# Nanobody against a MarR family transcriptional regulator: how each replacement fares

This site is a mostly helical surface that asks a binder for several things at once. Arginines give it positive charge, a glutamate adds a local negative charge, and between them lie small polar side chains and greasy patches. A good binder has to answer the charge, cover the nonpolar ground, and fit closely where the helices leave little room. The target is a MarR family transcriptional regulator from Bacillota, and the binder is a nanobody of 115 residues.

The structures and outcomes on this page are all computed; none is a laboratory measurement. Residues are numbered sequentially along each chain shown, not by an antibody numbering scheme.

Target sequence: MDYRALAENLIGLRALLYRMPAIRKLSALERGTFSALNYLAAHREGVHPKELSEKMGISSARVAALLNHMEREGLAARTTDPGDHRQILVLVTEAGERLNRDRTEEAVDIMARAFEELGPEEAEAFLRINRKLVQYFMRQT

Starting nanobody sequence: EVQLVESGGGLVQTGDSLRLSCAASGSNIILYALAWFRQAPGKQRELVARVAYGVGAKYADFAKVRFTISRDTAKQTVYLQMSSLRPEDTAVYYCAVDDDSKTYWGQGTQVTVSS

Predicted structure:
């Protein structure tokens, strides 16, 4: 088995796939505003900006820029931490929760339709293979 | 192979709250979709809530307002916070993980809600 040739072929296939509008929607959920929105929606009690910086692996300056953008769009709000008035809590808004849910559901629908075309055996194999790859790369950390 | 052990069940009154816990071992739960199911006597097992990384939580209609699924990957634990409990919530509650075509189950924890 020539693993280098397989890898080259995979890279080419992913490049083609990435040009598809449906796949661009899926990849957008992994970045920027939607990554922050997804985290905030999972922590509705509020989070400190430092926690976002740590969880997203980006600088505090990028977090501030994202939060400014999200506030302008009505997706998040900053407020004083009731437990420590010197600190700020970031909260998702109702509009932010709806946007997060709608975008996530759209992404799931895209992949579910693709899985239906592939059939149950290939869909389950795809998930199994991806889980193994995540495990492999997690061990290298 | 993920191993699951539920706890936190018991006898409570209508209107009470209860938090179920599911301790996981054998693999990192971030890699899986995690769920709570319940089975009342004489009924089929039914989904209560499901959560996956990056996708958020989904709930059965009866659970949407009253129940919250969450997870703590550092502790390898899945939670089900139940509030405003009713007698119809009486069931054995199971933690579950889907892996390929198999579903892995815990032993279950009994929740009994008296009127």
């Amino acid at each position: 088995m020539d693993y280098r040739a397989l890898a080259e072929n995979l890279i080419g296939l992913r490049a083609l796939l990435y040009r598809m509008p449906a796949i661009r929607k899926l990849s957008a959920l992994e970045r920027g505003t939607f990554s922050a929105l997804n985290y905030l929606a999972a922590h509705r009690e509020g989070v400190h900006p430092k926690e976002l910086s740590e969880k997203m692996g980006i600088s505090s300056a990028r977090v501030a820029a994202l939060l400014n953008h999200m506030e302008r769009e009505g997706l998040a709000a900053r407020t004083t931490d009731p437990g420590d008035h010197r600190q700020i809590l970031v909260l998702v808004t109702e509009a932010g929760e709806r946007l997060n849910r709608d975008r996530t559901e759209e992404a799931v629908d895209i992949m579910a339709r693709a899985f239906e075309e592939l059939g149950p055996e290939e869909a389950e194999a795809f998930l199994r293979i991806n889980r193994k790859l995540v495990q492999y790369f997690m061990r290298q950390t | 192979e993920v191993q699951l052990v539920e706890s936190g069940g018991g006898l409570v009154q209508t209107g009470d709250s209860l938090r179920l816990s599911c301790a996981a071992s054998g693999s990192n739960i971030i890699l899986y979709a995690l769920a709570w199911f319940r089975q009342a006597p004489g009924k089929q097992r039914e989904l209560v809530a499901r959560v996956a990384y990056g996708v958020g939580a989904k709930y059965a209609d009866f659970a949407k307002v009253r129940f919250t699924i969450s997870r703590d990957t550092a502790k390898q634990t899945v939670y089900l916070q139940m509030s405003s409990l009713r007698p119809e919530d009486t069931a054995v509650y199971y933690c579950a993980v889907d892996d390929d075509s198999k579903t892995y189950w815990g032993q279950g924890t009994q929740v009994t809600v008296s009127s």

In the starting model, binder Leu31 and Tyr32 in CDR1 lie against target Arg131, and Leu31 also covers target Val134 and Gln135. In CDR2, the backbone of binder Gly54 hydrogen-bonds to target Asn38, while binder Val55 rests on target Thr104. In CDR3, binder Asp99 forms a salt bridge with target Arg131. Each trial below is compared with the parent sequence, meaning the best design so far.

## Trial 1: aspartate for Asn28, phenylalanine for Ile30, leucine for Gly54, glutamate for Lys58

Four replacements arrive together: aspartate in place of Asn28, phenylalanine in place of Ile30, leucine in place of Gly54 and glutamate in place of Lys58. Asn28 and Ile30 sit in CDR1 and only graze target Met138. In CDR2, Gly54 makes its backbone hydrogen bond to target Asn38, and Lys58 has no lasting contact.

The set is predicted to diminish binding severely, so the parent sequence is unchanged. The model finds no reliable placement for this variant, which leaves no new contacts to interpret and no way to assign the loss to one replacement.

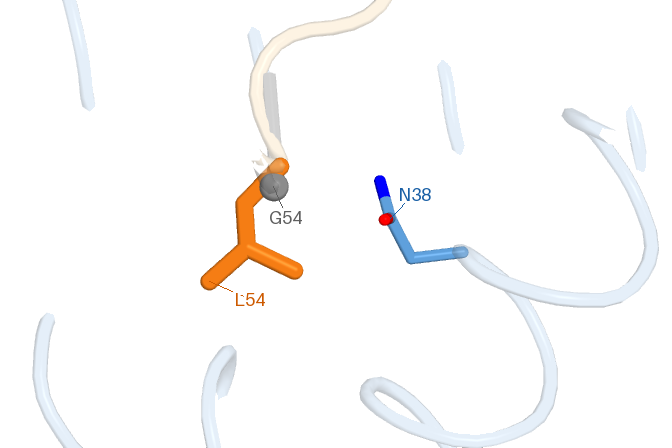
Close-up of leucine (orange) in place of binder Gly54 (gray), with target Asn38 in blue. Only one of the repeated predictions is pictured each time, with dashes for its possible hydrogen bonds; a bond that most other predictions lack is treated as absent in the text.

## Trial 2: tryptophan for Tyr32, asparagine for Ser101

Tryptophan in place of Tyr32 changes the CDR1 residue that lies against target Arg131. Asparagine in place of Ser101 changes a CDR3 residue at the edge of target Glu124.

The pair scores level with the parent sequence, and neither replacement is carried forward. Trp32 still covers Arg131, while Asn101 has no steady partner. The likely reason for the tie is that one large aromatic side chain stands in for another over the arginine.

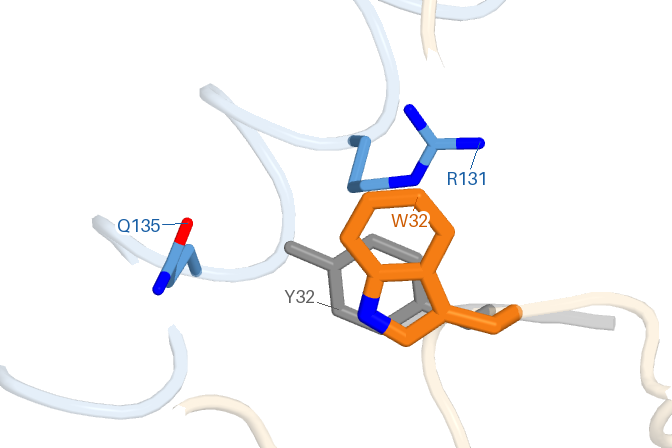
Close-up of tryptophan in place of binder Tyr32, with target Arg131 and Gln135.

## Trial 3: proline for Val55, lysine for Asp100

Proline in place of Val55 alters the CDR2 residue that rests on target Thr104. Lysine in place of Asp100 reverses a charge in CDR3, where the aspartate lies at the margin of target Glu124, Arg128 and Arg131.

In silico, the double variant underperforms the parent sequence by a wide margin and is set aside. No dependable pose emerges. Lysine brings positive charge towards two arginines, which probably hurts, but the proline may be equally to blame.

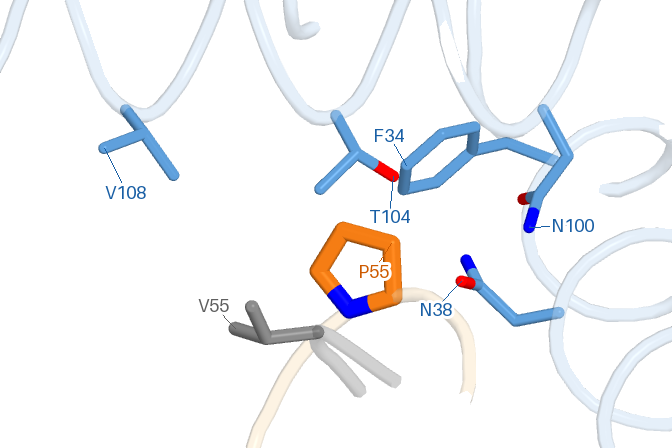
Close-up of proline in place of binder Val55, with target Phe34, Asn38, Asn100, Thr104 and Val108.

## Trial 4: lysine for Tyr32

Lysine in place of Tyr32 is the only replacement here. The tyrosine lies against target Arg131.

This single replacement is predicted to destabilize the complex greatly, and Tyr32 stays. The model no longer places the binder with any confidence. Like charges repel, so a lysine facing Arg131 is a plausible cause.

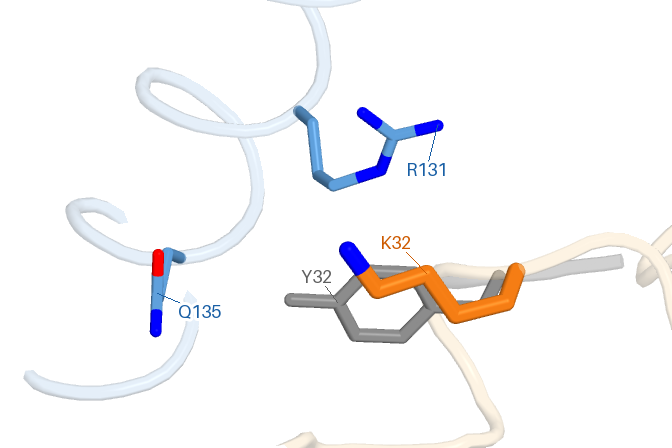
Close-up of lysine in place of binder Tyr32, with target Arg131 and Gln135.

## Trial 5: alanine for Gly56

Alanine in place of Gly56 adds a single methyl group in CDR2. The glycine has no steady contact with the target.

The variant scores above the parent sequence and becomes the new parent. The whole pose shifts. The backbone of Ala56 now hydrogen-bonds to target Asn38 and Thr104, and the residue nestles against target Asn100, Arg101 and Thr104. Framework residues join in as well: the backbones of binder Lys64 and Phe67 hydrogen-bond to target Arg44, and binder Thr68 meets target Ala42. The gain probably reflects this broader contact, with alanine small enough to sit within it.

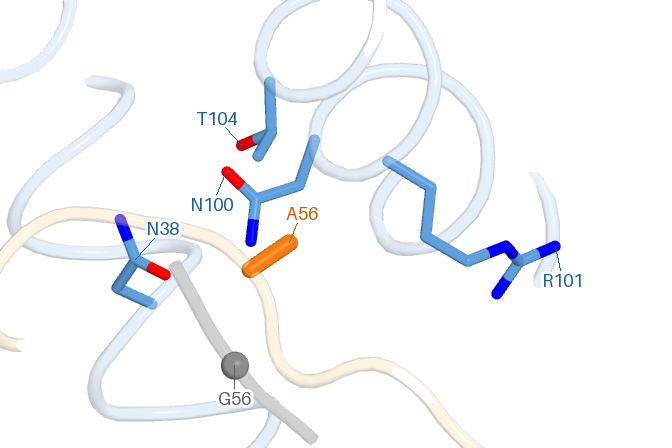
Close-up of alanine in place of binder Gly56, with target Asn38, Asn100, Arg101 and Thr104.

## Trial 6: isoleucine for Ala56

Isoleucine in place of Ala56 enlarges the same CDR2 position. The alanine holds backbone hydrogen bonds to target Asn38 and Thr104 and touches Asn100, Arg101 and Thr104.

Predicted binding falls sharply, and Ala56 is kept. The model offers no trustworthy pose. Isoleucine is much bulkier than alanine, so lack of room is the likely explanation.

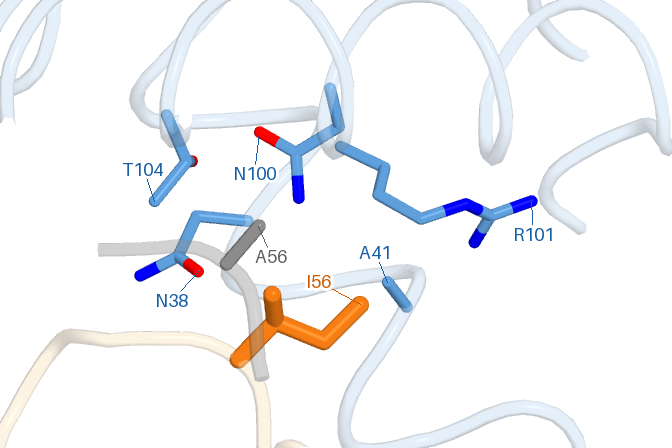
Close-up of isoleucine in place of binder Ala56, with target Asn38, Ala41, Asn100, Arg101 and Thr104.

## Trial 7: glycine for Ile30, histidine for Asp99

Glycine in place of Ile30 removes a CDR1 side chain that now covers target Met138. Histidine in place of Asp99 changes a CDR3 residue that, since the pose shifted, lies only at the fringe of target Arg131.

The pair scores below the parent sequence, which stands. Neither new residue keeps a steady contact. Losing the nonpolar cover over Met138 may contribute, though the histidine's share is unknown.

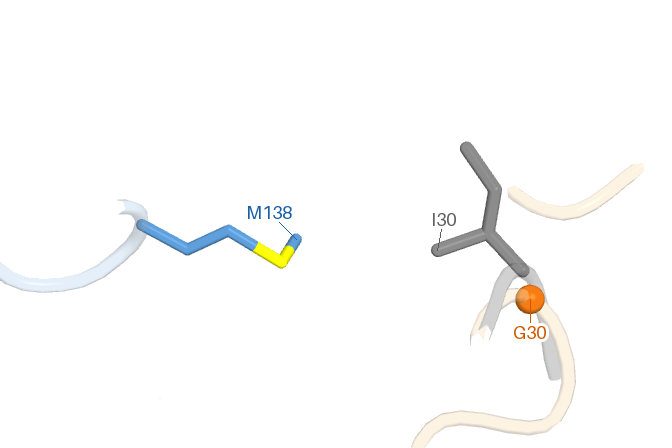
Close-up of glycine in place of binder Ile30, with target Met138.

## Trial 8: arginine for Ile30, isoleucine for Leu31, serine for Tyr59, asparagine for Asp100

Arginine in place of Ile30 and isoleucine in place of Leu31 alter CDR1, serine in place of Tyr59 alters CDR2, and asparagine in place of Asp100 alters CDR3. Ile30 covers target Met138. Leu31 makes a backbone hydrogen bond to target Arg131 and lies over Arg131, Val134 and Gln135. Tyr59 just reaches target Arg44, while Asp100 touches Arg128 and forms a salt bridge with Arg131.

Together they are predicted to weaken binding drastically, and all four are dropped. There is no reliable pose to read. Asparagine lacks the charge needed for the salt bridge, a probable cost, but the trial cannot separate it from the other changes.

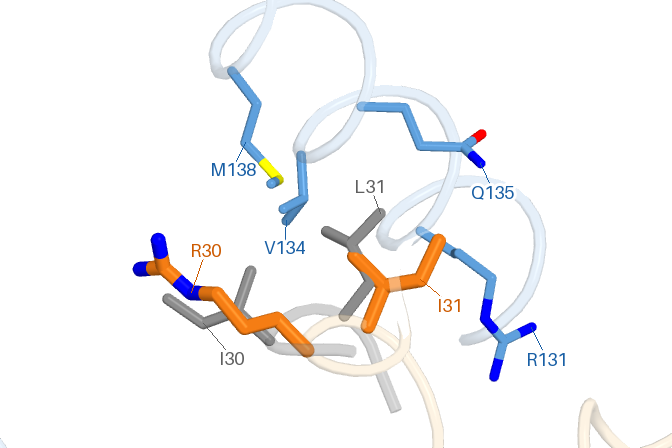
Close-up of isoleucine in place of binder Leu31 and arginine in place of binder Ile30, with target Arg131, Val134, Gln135 and Met138.

## Trial 9: phenylalanine for Leu31

Phenylalanine in place of Leu31 tests this CDR1 position alone. The leucine covers target Arg131, Val134 and Gln135, and its backbone hydrogen-bonds to Arg131.

The variant underperforms badly in silico, so Leu31 remains. The model cannot settle the complex. Phenylalanine is also nonpolar, so its larger, rigid ring is the more likely problem.

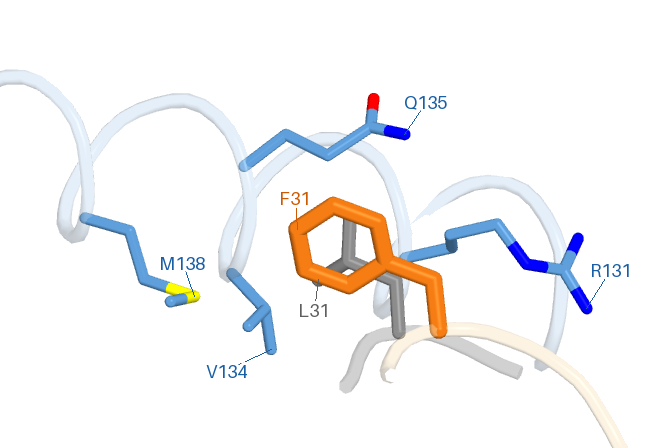
Close-up of phenylalanine in place of binder Leu31, with target Arg131, Val134, Gln135 and Met138.

## Trial 10: leucine for Val55, glutamine for Asp99

Leucine in place of Val55 lengthens the CDR2 side chain on target Thr104. Glutamine in place of Asp99 removes a CDR3 charge at the fringe of target Arg131.

The pair is predicted to boost binding, and both replacements enter the parent sequence. Leu55 still rests on Thr104, Gln99 finds no steady partner, and binder Ser101 gains a hydrogen bond to target Glu124. That new bond may help, but the trial doesn't show which replacement matters more.

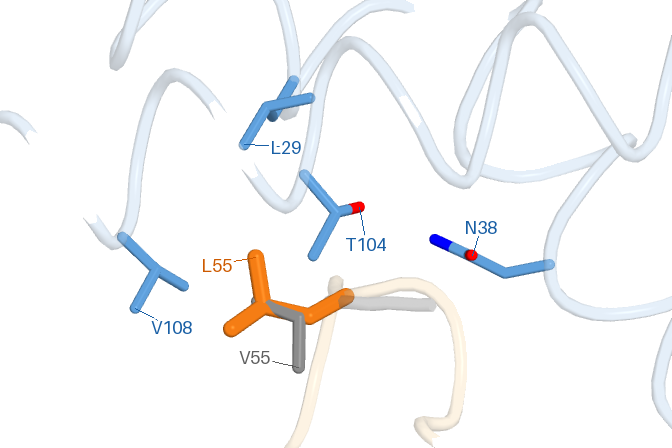
Close-up of leucine in place of binder Val55, with target Leu29, Asn38, Thr104 and Val108.

## Trial 11: phenylalanine for Leu55

Phenylalanine in place of Leu55 puts an aromatic ring at the CDR2 position that rests on target Thr104.

Predicted binding drops steeply, and Leu55 stays. Phe55 still touches Thr104, and the backbone of binder Asp100 gains a hydrogen bond to target Glu124. Neighbouring Ala56, however, loses its contacts with target Asn100 and Thr104, including the backbone hydrogen bond to Thr104. The bulkier ring probably disturbs the fit of the alanine beside it.

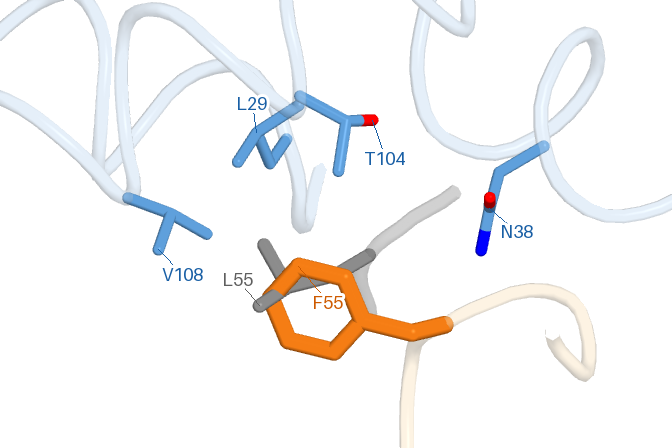
Close-up of phenylalanine in place of binder Leu55, with target Leu29, Asn38, Thr104 and Val108.

## Trial 12: tryptophan for Leu31, leucine for Ala56, tyrosine for Asp100 and Ser101

Tryptophan in place of Leu31, leucine in place of Ala56, and tyrosine in place of both Asp100 and Ser101 add bulk across all three loops. Leu31 covers target Arg131, Val134 and Gln135. Ala56 sits against Asn100 and Thr104, with backbone hydrogen bonds to Asn38 and Thr104. Asp100 lies near Glu124 and Arg128, and Ser101 hydrogen-bonds to Glu124.

The combination scores far below the parent sequence and is discarded. No confident arrangement results. Excess size is a reasonable suspicion, but the trial cannot say at which position.

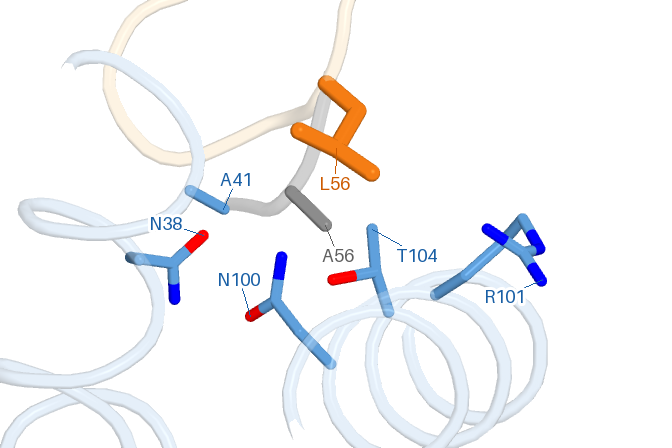
Close-up of leucine in place of binder Ala56, with target Asn38, Ala41, Asn100, Arg101 and Thr104.

## Trial 13: serine for Leu31

Serine in place of Leu31 swaps a greasy CDR1 side chain for a small polar one. The leucine lies over target Arg131, Val134 and Gln135 and has a backbone hydrogen bond to Arg131.

The replacement is predicted to diminish binding, and leucine is retained. Ser31 keeps the backbone bond, still touches Arg131 and gains a hydrogen bond to Gln135, while binder Ser101 presses on target Glu124. Contact with Val134 is gone. Lost nonpolar cover probably outweighs the added polar bond.

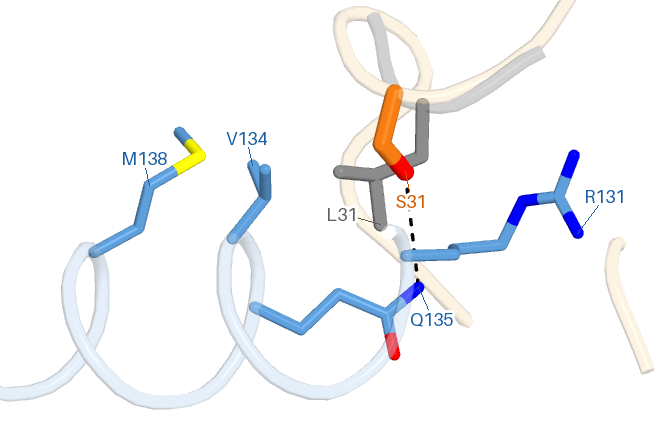
Close-up of serine in place of binder Leu31, with target Arg131, Val134, Gln135 and Met138.

## Trial 14: glutamate for Asn28

Glutamate in place of Asn28 brings a longer, charged side chain to the start of CDR1, where the asparagine only brushes target Met138.

The variant performs on a par with the parent sequence, which keeps its asparagine. Glu28 makes firmer contact with Met138, yet that changes little overall, perhaps because a charged group gains little from a nonpolar neighbour.

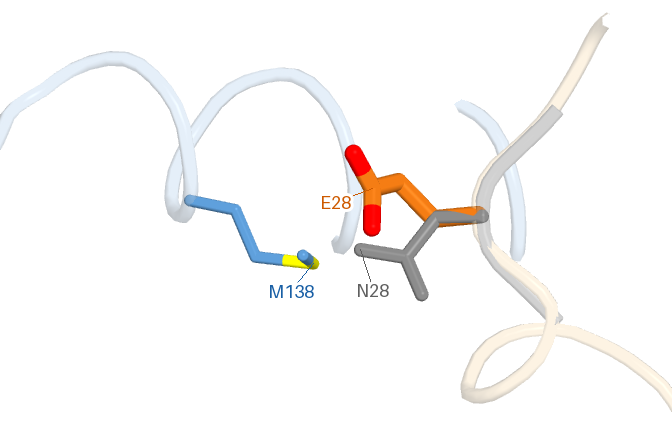
Close-up of glutamate in place of binder Asn28, with target Met138.

## Trial 15: aspartate for Tyr32, threonine for Gly54

Aspartate in place of Tyr32 puts a negative charge in CDR1 where the tyrosine covers target Arg131. Threonine in place of Gly54 adds a side chain in CDR2, where the glycine's backbone hydrogen-bonds to target Asn38.

The pair is predicted to destabilize the complex strongly, and neither replacement is kept. Asp32 does form a salt bridge with Arg131, Thr54 preserves the backbone bond, and binder Ser101 touches target Glu124. But Ile30 loses Met138, and Ala56 loses Asn100 and its backbone bond to Thr104. These losses may outweigh the salt bridge; their source is not isolated.

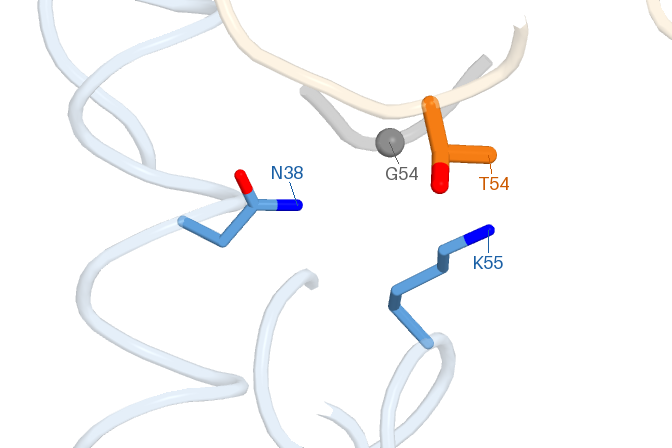
Close-up of threonine in place of binder Gly54, with the old binder laid onto the new pose and target Asn38 and Lys55 shown.

## Trial 16: tryptophan for Tyr32, arginine for Gly54, methionine for Leu55, arginine for Tyr59

Tryptophan in place of Tyr32 alters CDR1, while arginine in place of Gly54, methionine in place of Leu55 and arginine in place of Tyr59 alter CDR2. Tyr32 covers target Arg131, Gly54 has its backbone bond to Asn38, Leu55 rests on Thr104, and Tyr59 just reaches Arg44.

The set scores below the parent sequence and is not adopted. Arg54 forms a salt bridge with target Glu30 and hydrogen bonds to the Leu29 backbone and to Asn38. Trp32 and Met55 hold their predecessors' contacts, but Arg59 has none that lasts. The pose shifts, and Ala56 loses its backbone bonds to Asn38 and Thr104 and its contact with Asn100. The new contacts of Arg54 apparently don't repay that loss.

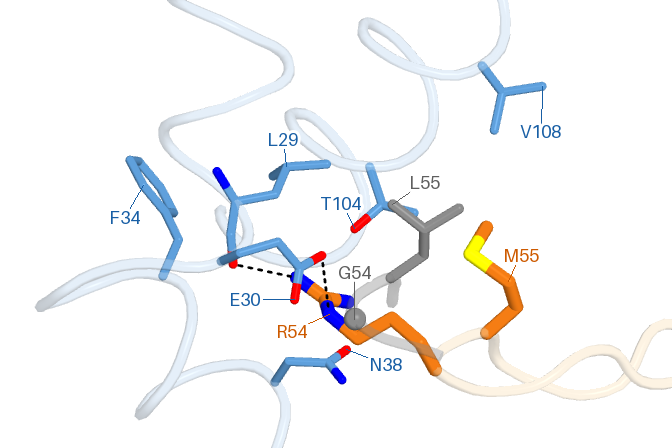
Close-up of arginine in place of binder Gly54 and methionine in place of binder Leu55, with target Leu29, Glu30, Phe34, Asn38, Thr104 and Val108.

## Trial 17: glutamate for Asn28, aspartate for Tyr32, methionine for Gly54, glycine for Asp100

Glutamate in place of Asn28 and aspartate in place of Tyr32 alter CDR1, methionine in place of Gly54 alters CDR2, and glycine in place of Asp100 alters CDR3. Asn28 brushes target Met138, Tyr32 covers Arg131, Gly54 has its backbone bond to Asn38, and Asp100 lies near Glu124 and Arg128.

This set outperforms the parent sequence in silico, and all four replacements are carried forward. Glu28 touches Met138, and Asp32 forms a salt bridge with Arg131. Met54 reaches target Ser35 while keeping the backbone bond to Asn38, and Gly100 only skims Leu127. Binder Ser27 gains a hydrogen bond to Arg131, and Gln99 now touches it too. In exchange, Leu31 loses its backbone bond to Arg131 and Ser101 its hydrogen bond to Glu124. Denser contact around Arg131 may explain the gain, but no single replacement can claim it.

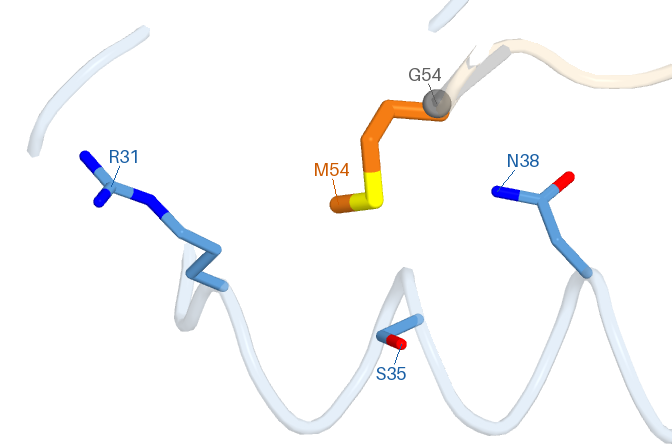
Close-up of methionine in place of binder Gly54, with target Arg31, Ser35 and Asn38.

## The best design

The sequence from Trial 17 is the best overall and is predicted to bind far better than the start, although its modelled interface is only moderately confident. It carries Glu28, Asp32, Met54, Leu55, Ala56, Gln99 and Gly100.

Best nanobody sequence: EVQLVESGGGLVQTGDSLRLSCAASGSEIILDALAWFRQAPGKQRELVARVAYMLAAKYADFAKVRFTISRDTAKQTVYLQMSSLRPEDTAVYYCAVDQGSKTYWGQGTQVTVSS

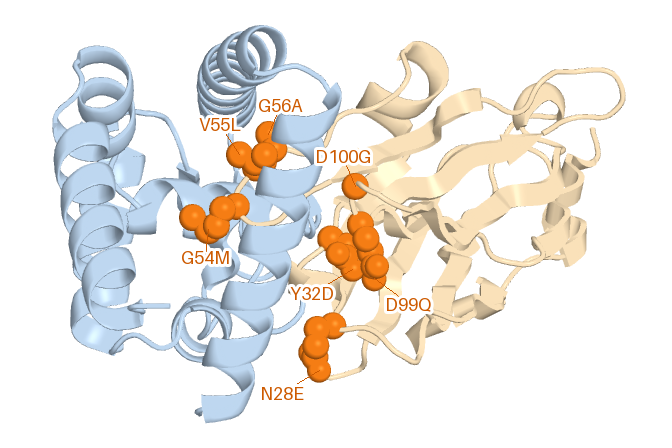
The whole modelled complex, with the target pale blue, the binder pale orange, and the side chains that differ from the start as orange spheres.

## What this target wants from a binder

The predictions favor a small residue at binder position 56. Alanine improves on glycine, isoleucine alone fails badly, and leucine fails within a larger set. Several poor variants also lose contacts at Ala56, so it is worth checking whenever a neighbour changes.

At position 31 they favor leucine, whose nonpolar side chain covers target Val134 beside Arg131 and Gln135. Phenylalanine is much too costly and serine is worse; isoleucine and tryptophan appear only in failed combinations. At position 55, a medium-sized nonpolar side chain looks best. Leucine arrives in a successful pair, while phenylalanine alone is strongly disfavored.

Position 32 faces target Arg131, and lysine there should be avoided. An aromatic residue is tolerated. Aspartate can form a salt bridge, but it appears in one poor set and one good one, so its value seems to depend on its companions. Position 54 is similarly uncertain: methionine belongs to the best design, whereas leucine, threonine and arginine all occur in losing sets.

Glutamate at position 28 is neutral alone. In CDR3, glutamine at 99 and glycine at 100 both come with winning sets, so a negative charge at those positions does not appear essential, but neither replacement has been tested alone. The broader lesson is to judge a new contact by what the rest of the interface gives up for it: in these predictions, an added salt bridge or hydrogen bond often fails to make up for a disturbed fit.